# SdhE minibinder: substitutions at the loop, first helix and fourth helix

Target: FAD assembly factor SdhE, from unclassified Gammaproteobacteria.

Target sequence: MNVLRINYNLISTGRNSFPMKDVDYRKIGWRARRGMWELDLLLVPYCKEVLMSLPRSAQETFSRLLEEEDADLLSWFSRESSPDDEDFEAMIVAILDWKRKSVHQA

Starting binder, the first reference: SSELTLSKLQSMADRVEKRLKKKGDKKIEREIVEFKRTIPKSEDGKEPSKEEVRRFVRILSSSDDSVIEFLLILIKSYLKKSQ

Modelled complex:
């Protein structure tokens, strides 16, 4: 009944399977800039260079990750601790691996 | 901000020294203490020289600590970006 109609409308009105809306992308970009050198060097370029090529579920995980506190993000990226969320853990590892590769390619 | 300043470099060196004291790695700790003594302590937003940054990288490169490795990734990325 209405559940199928809601899901069908979301699918049929989905922007597309390709790019995020410009508004959503700009909002994520603003949140990626934390004003902290360590995080900005990771999150801002990842958002600009990788986010749009990720599957939607990974894009949503990145957006949720940006809602976390700076201290938690730093602890996770430095591998001092790990998030309980498995999707966050995979995202942290993916961002670090991407950055390591870009540094080694220099 | 995304720019590396002398103030940020001092802050990172302080963090590294604290980590190394906990681990008891006195060789690298002494190198970090000496590094901190030799760089300017200005907080006026000046960038460190490339030589100062490369020296920091050399000191950190012998450590296997996860926090230090994370800092190395960032510093090397900064050096590549600022060429």
């Amino acid at each position: 009944m209405n559940v199928l109609r809601i899901n069908y409308n979301l699918i049929s009105t989905g922007r597309n399977s390709f790019p995020m809306k410009d508004v959503d992308y700009r909002k994520i970009g603003w949140r990626a800039r934390r004003g902290m050198w360590e995080l900005d060097l990771l999150l801002v370029p990842y958002c600009k260079e990788v986010l749009m090529s990720l599957p939607r579920s990974a894009q949503e995980t990145f957006s949720r990750l940006l809602e976390e506190e700076d201290a938690d993000l730093l602890s996770w990226f430095s591998r001092e601790s790990s998030p309980d969320d498995e999707d966050f853990e995979a995202m942290i590892v993916a961002i670090l691996d991407w950055k390591r590769k870009s540094v080694h390619q220099a | 901000s995304s720019e590396l300043t002398l103030s940020k470099l001092q802050s990172m060196a302080d963090r590294v020294e604290k980590r190394l004291k906990k681990k008891g790695d006195k060789k690298i700790e002494r190198e970090i203490v000496e590094f901190k003594r030799t760089i300017p302590k200005s907080e006026d937003g000046k960038e460190p020289s490339k030589e100062e940054v490369r020296r920091f990288v050399r000191i950190l490169s012998s450590s296997d600590d996860s926090v230090i490795e994370f800092l190395l990734i960032l510093i090397k990325s900064y050096l590549k970006k600022s060429q």

All structures here were modelled, and every stated effect on binding comes from a computed interface score, not an experiment.

## The N-terminal loop and the fourth helix

The first mutant was L4→F/E69→M/S77→G. In the binder's N-terminal loop, L4 lay against target W37. On the fourth helix, E69 formed a salt bridge with target R100, and S77 hydrogen-bonded to target K99. The mutant was far inferior by the score. F4 still covered W37, but M69 only grazed R100 and G77 only grazed V103. Salt bridges from binder K8 and R15 to target E38 and E80 also disappeared. Lost polar and charged contacts probably contributed, though the three substitutions cannot be separated.

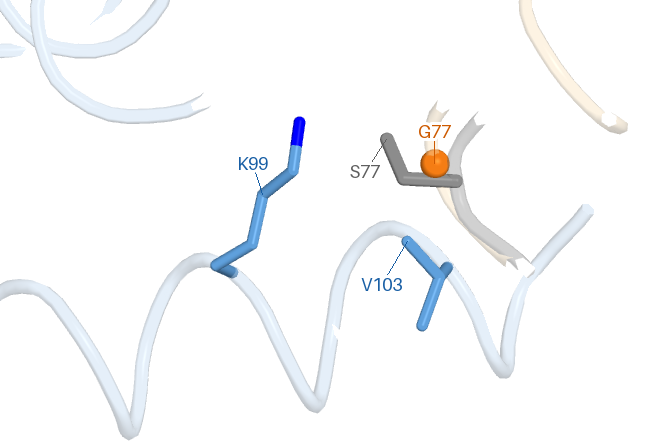
Close-up of S77→G with target K99 and V103; the old side chain is gray, the new one orange and the target's residues blue. Each close-up shows one of several predicted models, with close polar atoms joined by dashes; the text follows the consensus of the predictions, so the two can differ.

F70→M/L74→I/K76→R changed three more positions on the fourth helix. F70 touched target E38, L42, L74, F77, S78 and L96; L74 touched W37, E38, L41 and L42; K76 rested against V103. This mutant was expected to be a much weaker binder than the reference. M70 kept only L74, F77 and S78, while I74 retained all its partners and R76 made marginal contact with V103. The whole pose shifted, so the loss cannot be pinned on one residue.

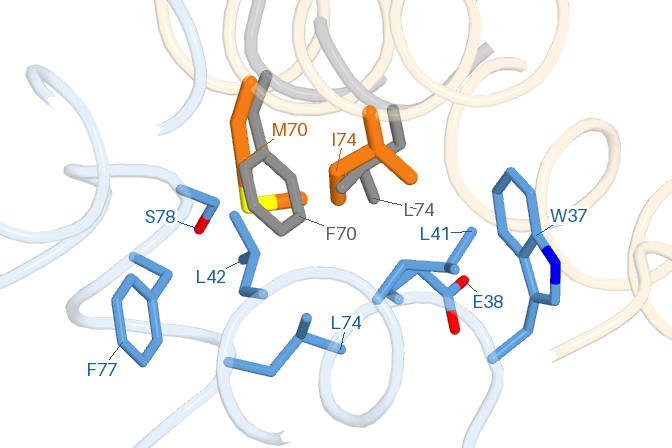
Close-up of F70→M and L74→I with target W37, E38, L41, L42, L74, F77 and S78.

K80→E was tested alone near the end of the fourth helix, where the K80 side chain hydrogen-bonded to the backbone of target S102 and lay against A106. By the score, the mutant was inferior to the reference. E80 had only slight contact with S102 and V103. The likely reason is the loss of that hydrogen bond and of the packing against A106 when the charge was reversed.

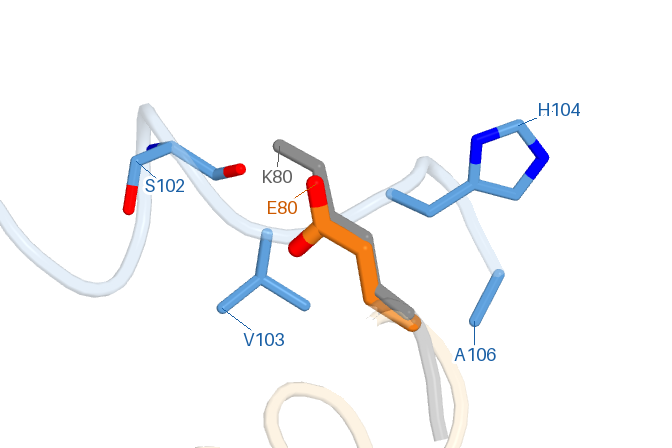
Close-up of K80→E with target S102, V103, H104 and A106.

S1→A/I75→V/K81→Y altered three residues at the edge of the interface. S1 lightly touched target G35, W37 and D40; I75 lightly touched W37; K81 did the same with L41. The mutant was expected to be a weaker binder. A1 and V75 had no lasting target contact, and Y81 grazed K99 instead. Binder S2 lost its backbone hydrogen bond to W37, and F70 lost E38. Smaller side chains at 1 and 75 may have reduced contact, but the combination hides their separate effects.

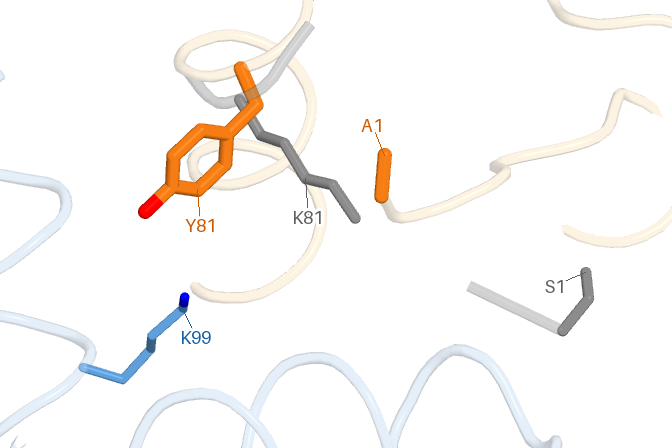
Close-up of S1→A and K81→Y with target K99, the old binder laid onto the new pose.

## The fourth helix and the W37 surface

L74→M, a single substitution, replaced the leucine that touched target W37, E38, L41 and L42. The mutant and the reference were practically level by the score, and the reference was kept. M74 still covered W37, L41 and L42, losing only E38. Both side chains are hydrophobic and similar in size, which probably explains the small effect.

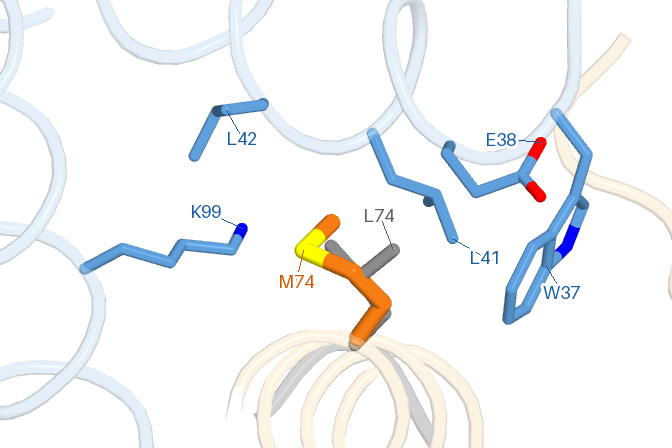
Close-up of L74→M with target W37, E38, L41, L42 and K99.

E3→G/K8→R/F70→D came next. E3 touched target W37 lightly, K8 lay against W37 and paired with E38, and F70 had the broad hydrophobic contacts described above. Predicted binding was much weaker. G3 and R8 largely preserved the earlier contacts, whereas D70 exchanged its contacts for a salt bridge with target R100, and binder E69 lost its own bridge to that arginine. An acid is a poor substitute for an aromatic ring beside L42, F77 and L96, a plausible contributor within this combination.

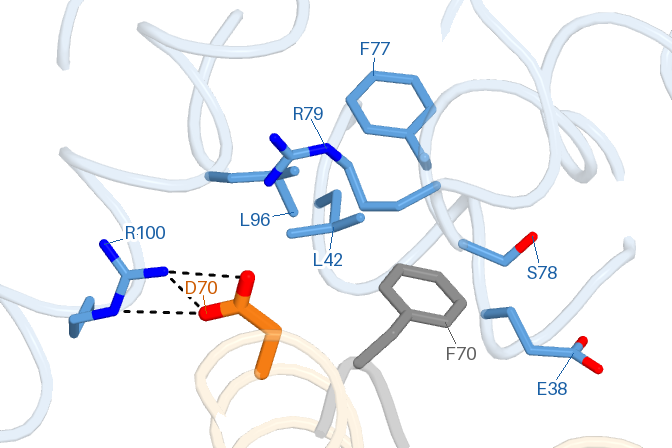
Close-up of F70→D with target E38, L42, F77, S78, R79, L96 and R100.

M12→D, again a lone substitution, changed a first-helix methionine that rested against target W37. The mutant was far inferior by the score, and the model offered no dependable placement for it, so its new contacts are unknown. The likely problem is a charged side chain where a hydrophobic one had met an aromatic residue.

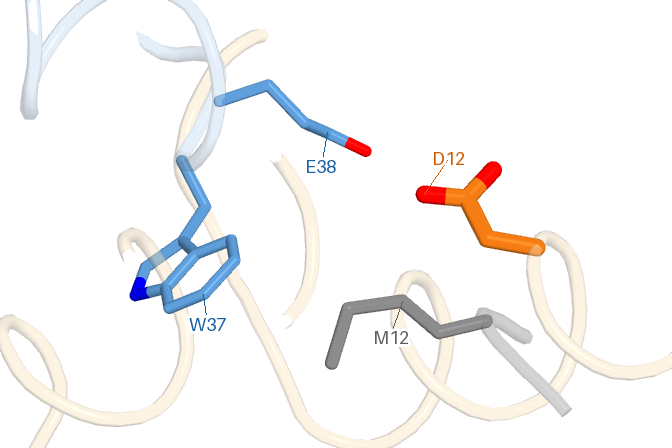
Close-up of M12→D with target W37 and E38, the mutant laid onto the earlier design's pose.

M12→K/F70→L/L74→N combined three positions that, in the reference, touched W37 (M12), the patch around target L42 and F77 (F70), and W37 through L42 (L74). It was expected to be a much weaker binder. No trustworthy pose emerged, so contacts cannot explain the result. Two hydrophobic residues had become polar or charged, which may have mattered, but the three effects remain entangled.

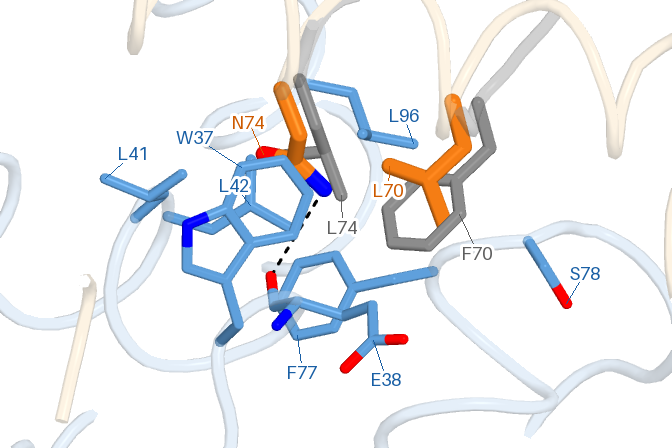
Close-up of F70→L and L74→N with target W37, E38, L41, L42, F77, S78 and L96.

S2→I was tested alone in the N-terminal loop, where S2 held target W37 through a backbone hydrogen bond. The mutant was superior by the score and became the reference, carrying I2 forward. I2 kept that hydrogen bond and added contact with target D40 and L41. Binder K80 also gained contact with V103. The larger hydrophobic side chain probably helped by covering surface that serine had left open.

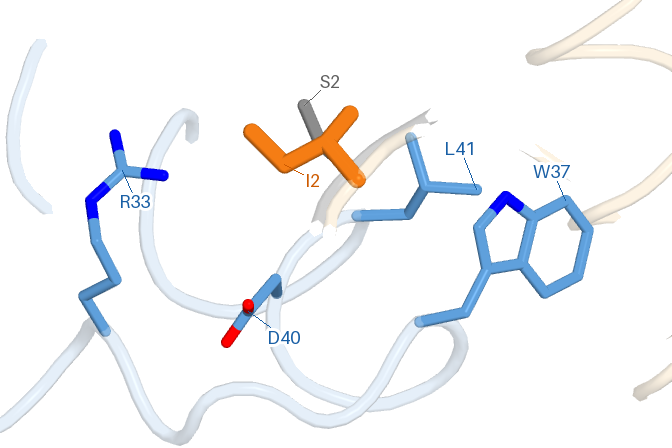
Close-up of S2→I with target R33, W37, D40 and L41.

## The end of the fourth helix near V103

K8→F/K76→I/K80→S was built on the new reference. There, K8 touched target W37 and E38 and formed a salt bridge with E38; K76 rested against V103; the K80 side chain hydrogen-bonded to the backbone of S102, V103 and Q105 and touched V103 and A106. The mutant was expected to be a much weaker binder. F8 kept W37 and I76 kept V103, but S80 only brushed A106. The shorter side chain at 80 probably cost contact, although the other changes may share responsibility.

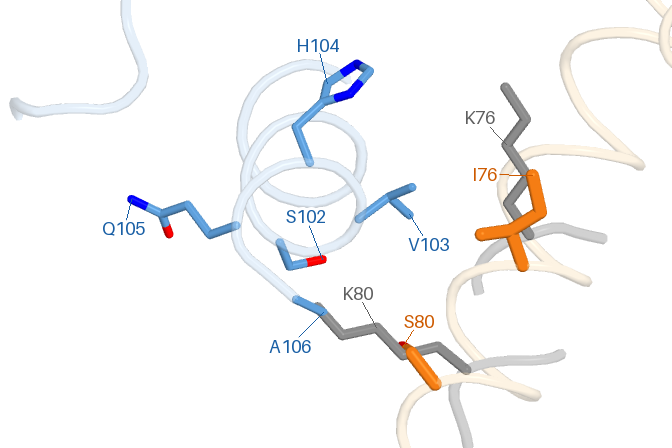
Close-up of K80→S and K76→I with target S102, V103, H104, Q105 and A106.

V67→L/S77→N/K80→L followed. V67, in the loop before the fourth helix, lay against target E80; S77 hydrogen-bonded to K99; K80 had the contacts just listed. By the score, this mutant was far inferior to the reference. L67 moved to target L74 and S78, N77 to V103, and L80 had no stable target contact. Leucine cannot replace the side-chain hydrogen bonds of K80, a likely part of the loss, but not one isolated here.

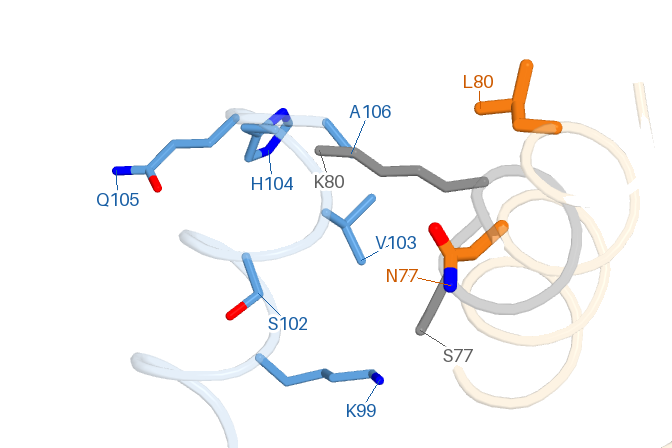
Close-up of K80→L and S77→N with target K99, S102, V103, H104, Q105 and A106.

R19→E/F70→V/K80→E changed a first-helix arginine that slightly touched target E80, the F70 contact with the hydrophobic patch, and K80. Predicted binding was much weaker. E19 had no lasting contact, and V70 met only target R79. E80 of the binder touched V103 and hydrogen-bonded to the backbone of H104. The smaller valine may have left the patch uncovered, but two charge reversals accompanied it.

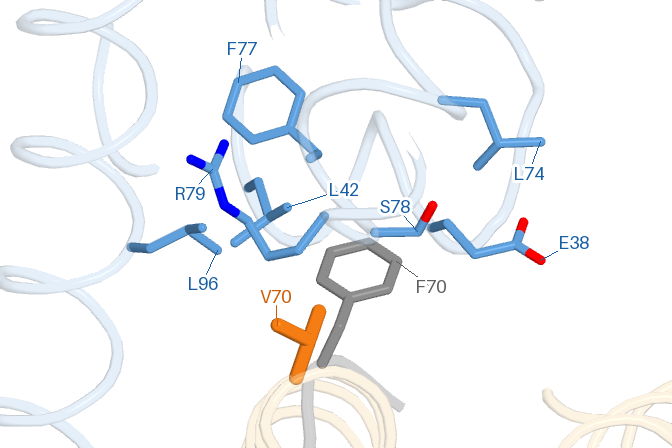
Close-up of F70→V with target E38, L42, L74, F77, S78, R79 and L96.

## The first helix and the hydrophobic patch

L4→K/R19→K/F70→W altered the loop leucine against target W37, the arginine near target E80 and the phenylalanine on the patch. The mutant was far inferior by the score. Its placement on the target could not be trusted, so the contacts offer no explanation and no single substitution can be blamed.

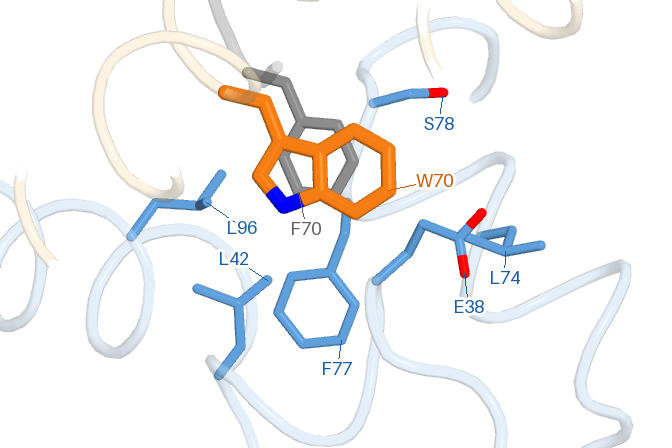
Close-up of F70→W with target E38, L42, L74, F77, S78 and L96.

E3→I/K8→W/I73→W involved E3, lightly touching target W37; K8, touching W37 and paired with E38; and I73, lying against K99 and R100. It was expected to be a much weaker binder than the reference. Again the model settled on no reliable pose, and the cause stays open.

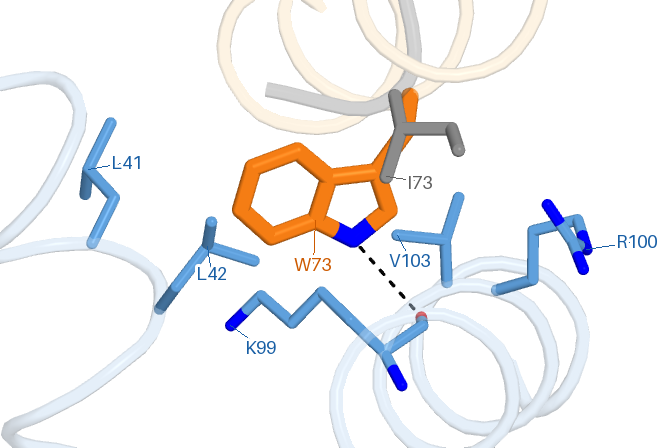
Close-up of I73→W with target L41, L42, K99, R100 and V103.

M12→I/I68→G/F70→L joined the W37-facing methionine, a fourth-helix isoleucine without stable target contact, and the phenylalanine on the patch. The mutant was superior by the score and became the reference, carrying I12, G68 and L70 forward with I2. I12 still covered W37, G68 remained free of the target, and L70 kept L42, F77 and S78. I2 reached V44 but lost its backbone hydrogen bond, while binder R15 took over the salt bridge to E38 from K8. Hydrophobic character persisted at 12 and 70, which fits the result, but the gain cannot be divided among the three.

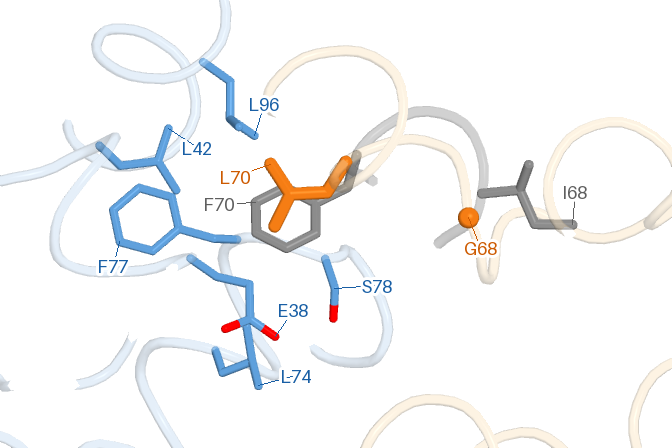
Close-up of F70→L and I68→G with target E38, L42, L74, F77, S78 and L96.

I2→Y/L4→F/L74→Q was made on this updated reference, in which I2 touched target D40, L41 and V44, L4 touched W37, and L74 touched W37, E38, L41, L42 and K99. The expected result was a much weaker binder. No pose was reliable enough to show new contacts. A polar glutamine in place of leucine at 74 may have been unfavorable, but the loop changes were not tested separately.

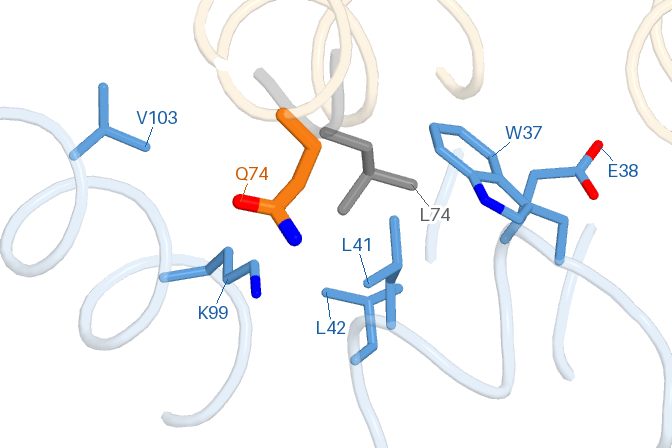
Close-up of L74→Q with target W37, E38, L41, L42, K99 and V103, the mutant laid onto the earlier design's pose.

I73→L, a single substitution, replaced an isoleucine resting against target R100. By the score it was on a par with the reference, which was retained. L73 touched K99, R100 and V103, yet this wider contact brought no clear predicted gain. The two side chains are alike in size and hydrophobicity, which probably accounts for the parity.

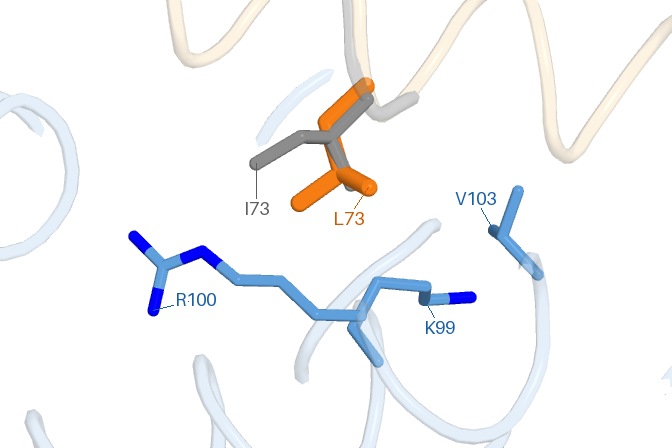
Close-up of I73→L with target K99, R100 and V103.

I75→A, also alone, shortened an isoleucine that lay against target W37 in the current reference. The mutant was expected to be a weaker binder. A75 only skimmed W37, and contacts from binder K8 to W37, L74 to L42 and K76 to V103 were lost. Reduced hydrophobic coverage of W37 is the likely reason.

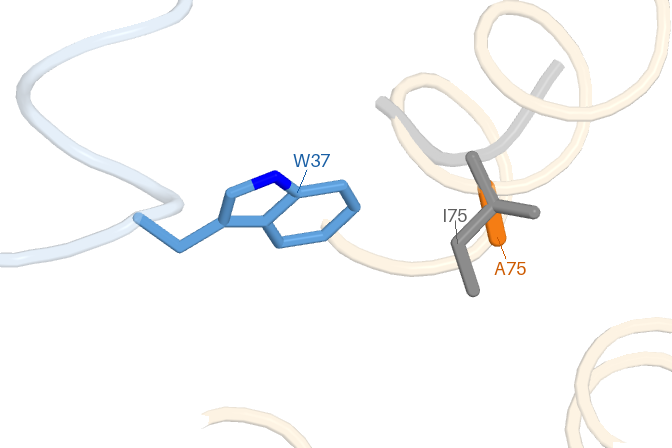
Close-up of I75→A with target W37.

## The resulting interface

The best design was therefore the reference carrying S2→I, M12→I, I68→G and F70→L. It was far superior to the starting binder by the score.

Final binder: SIELTLSKLQSIADRVEKRLKKKGDKKIEREIVEFKRTIPKSEDGKEPSKEEVRRFVRILSSSDDSVGELLLILIKSYLKKSQ

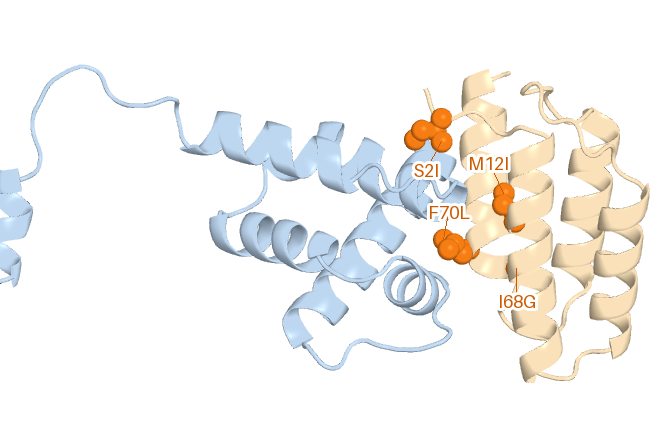
The whole final complex, with the target pale blue, the binder pale orange and the side chains that differ from the start shown as orange spheres.

## What this target wants from a binder

The predictions favor a hydrophobic surface around target W37, L41, L42 and F77, framed by basic residues. Binder positions 4, 12, 74 and 75 cover W37. Position 12 should stay hydrophobic, since aspartate alone was strongly unfavorable. At 74, leucine and methionine scored alike; polar replacements appeared only in failed combinations. Isoleucine at 75 was preferred to alanine.

At position 2, isoleucine was favored over serine; tyrosine failed only in company. At 70, leucine belonged to both a successful and a failed combination, so it is workable rather than proven better than phenylalanine. At 73, isoleucine and leucine were interchangeable.

Lysine at 80 suits the target's backbone near V103, and glutamate there was unfavorable even alone. Arginines at 15 and 19 can pair with target E38 and E80, though neither was tested alone. The main things to avoid are an acid at 12 or 80 and a shortened side chain at 75; polar residues at 70 or 74 are a more tentative caution.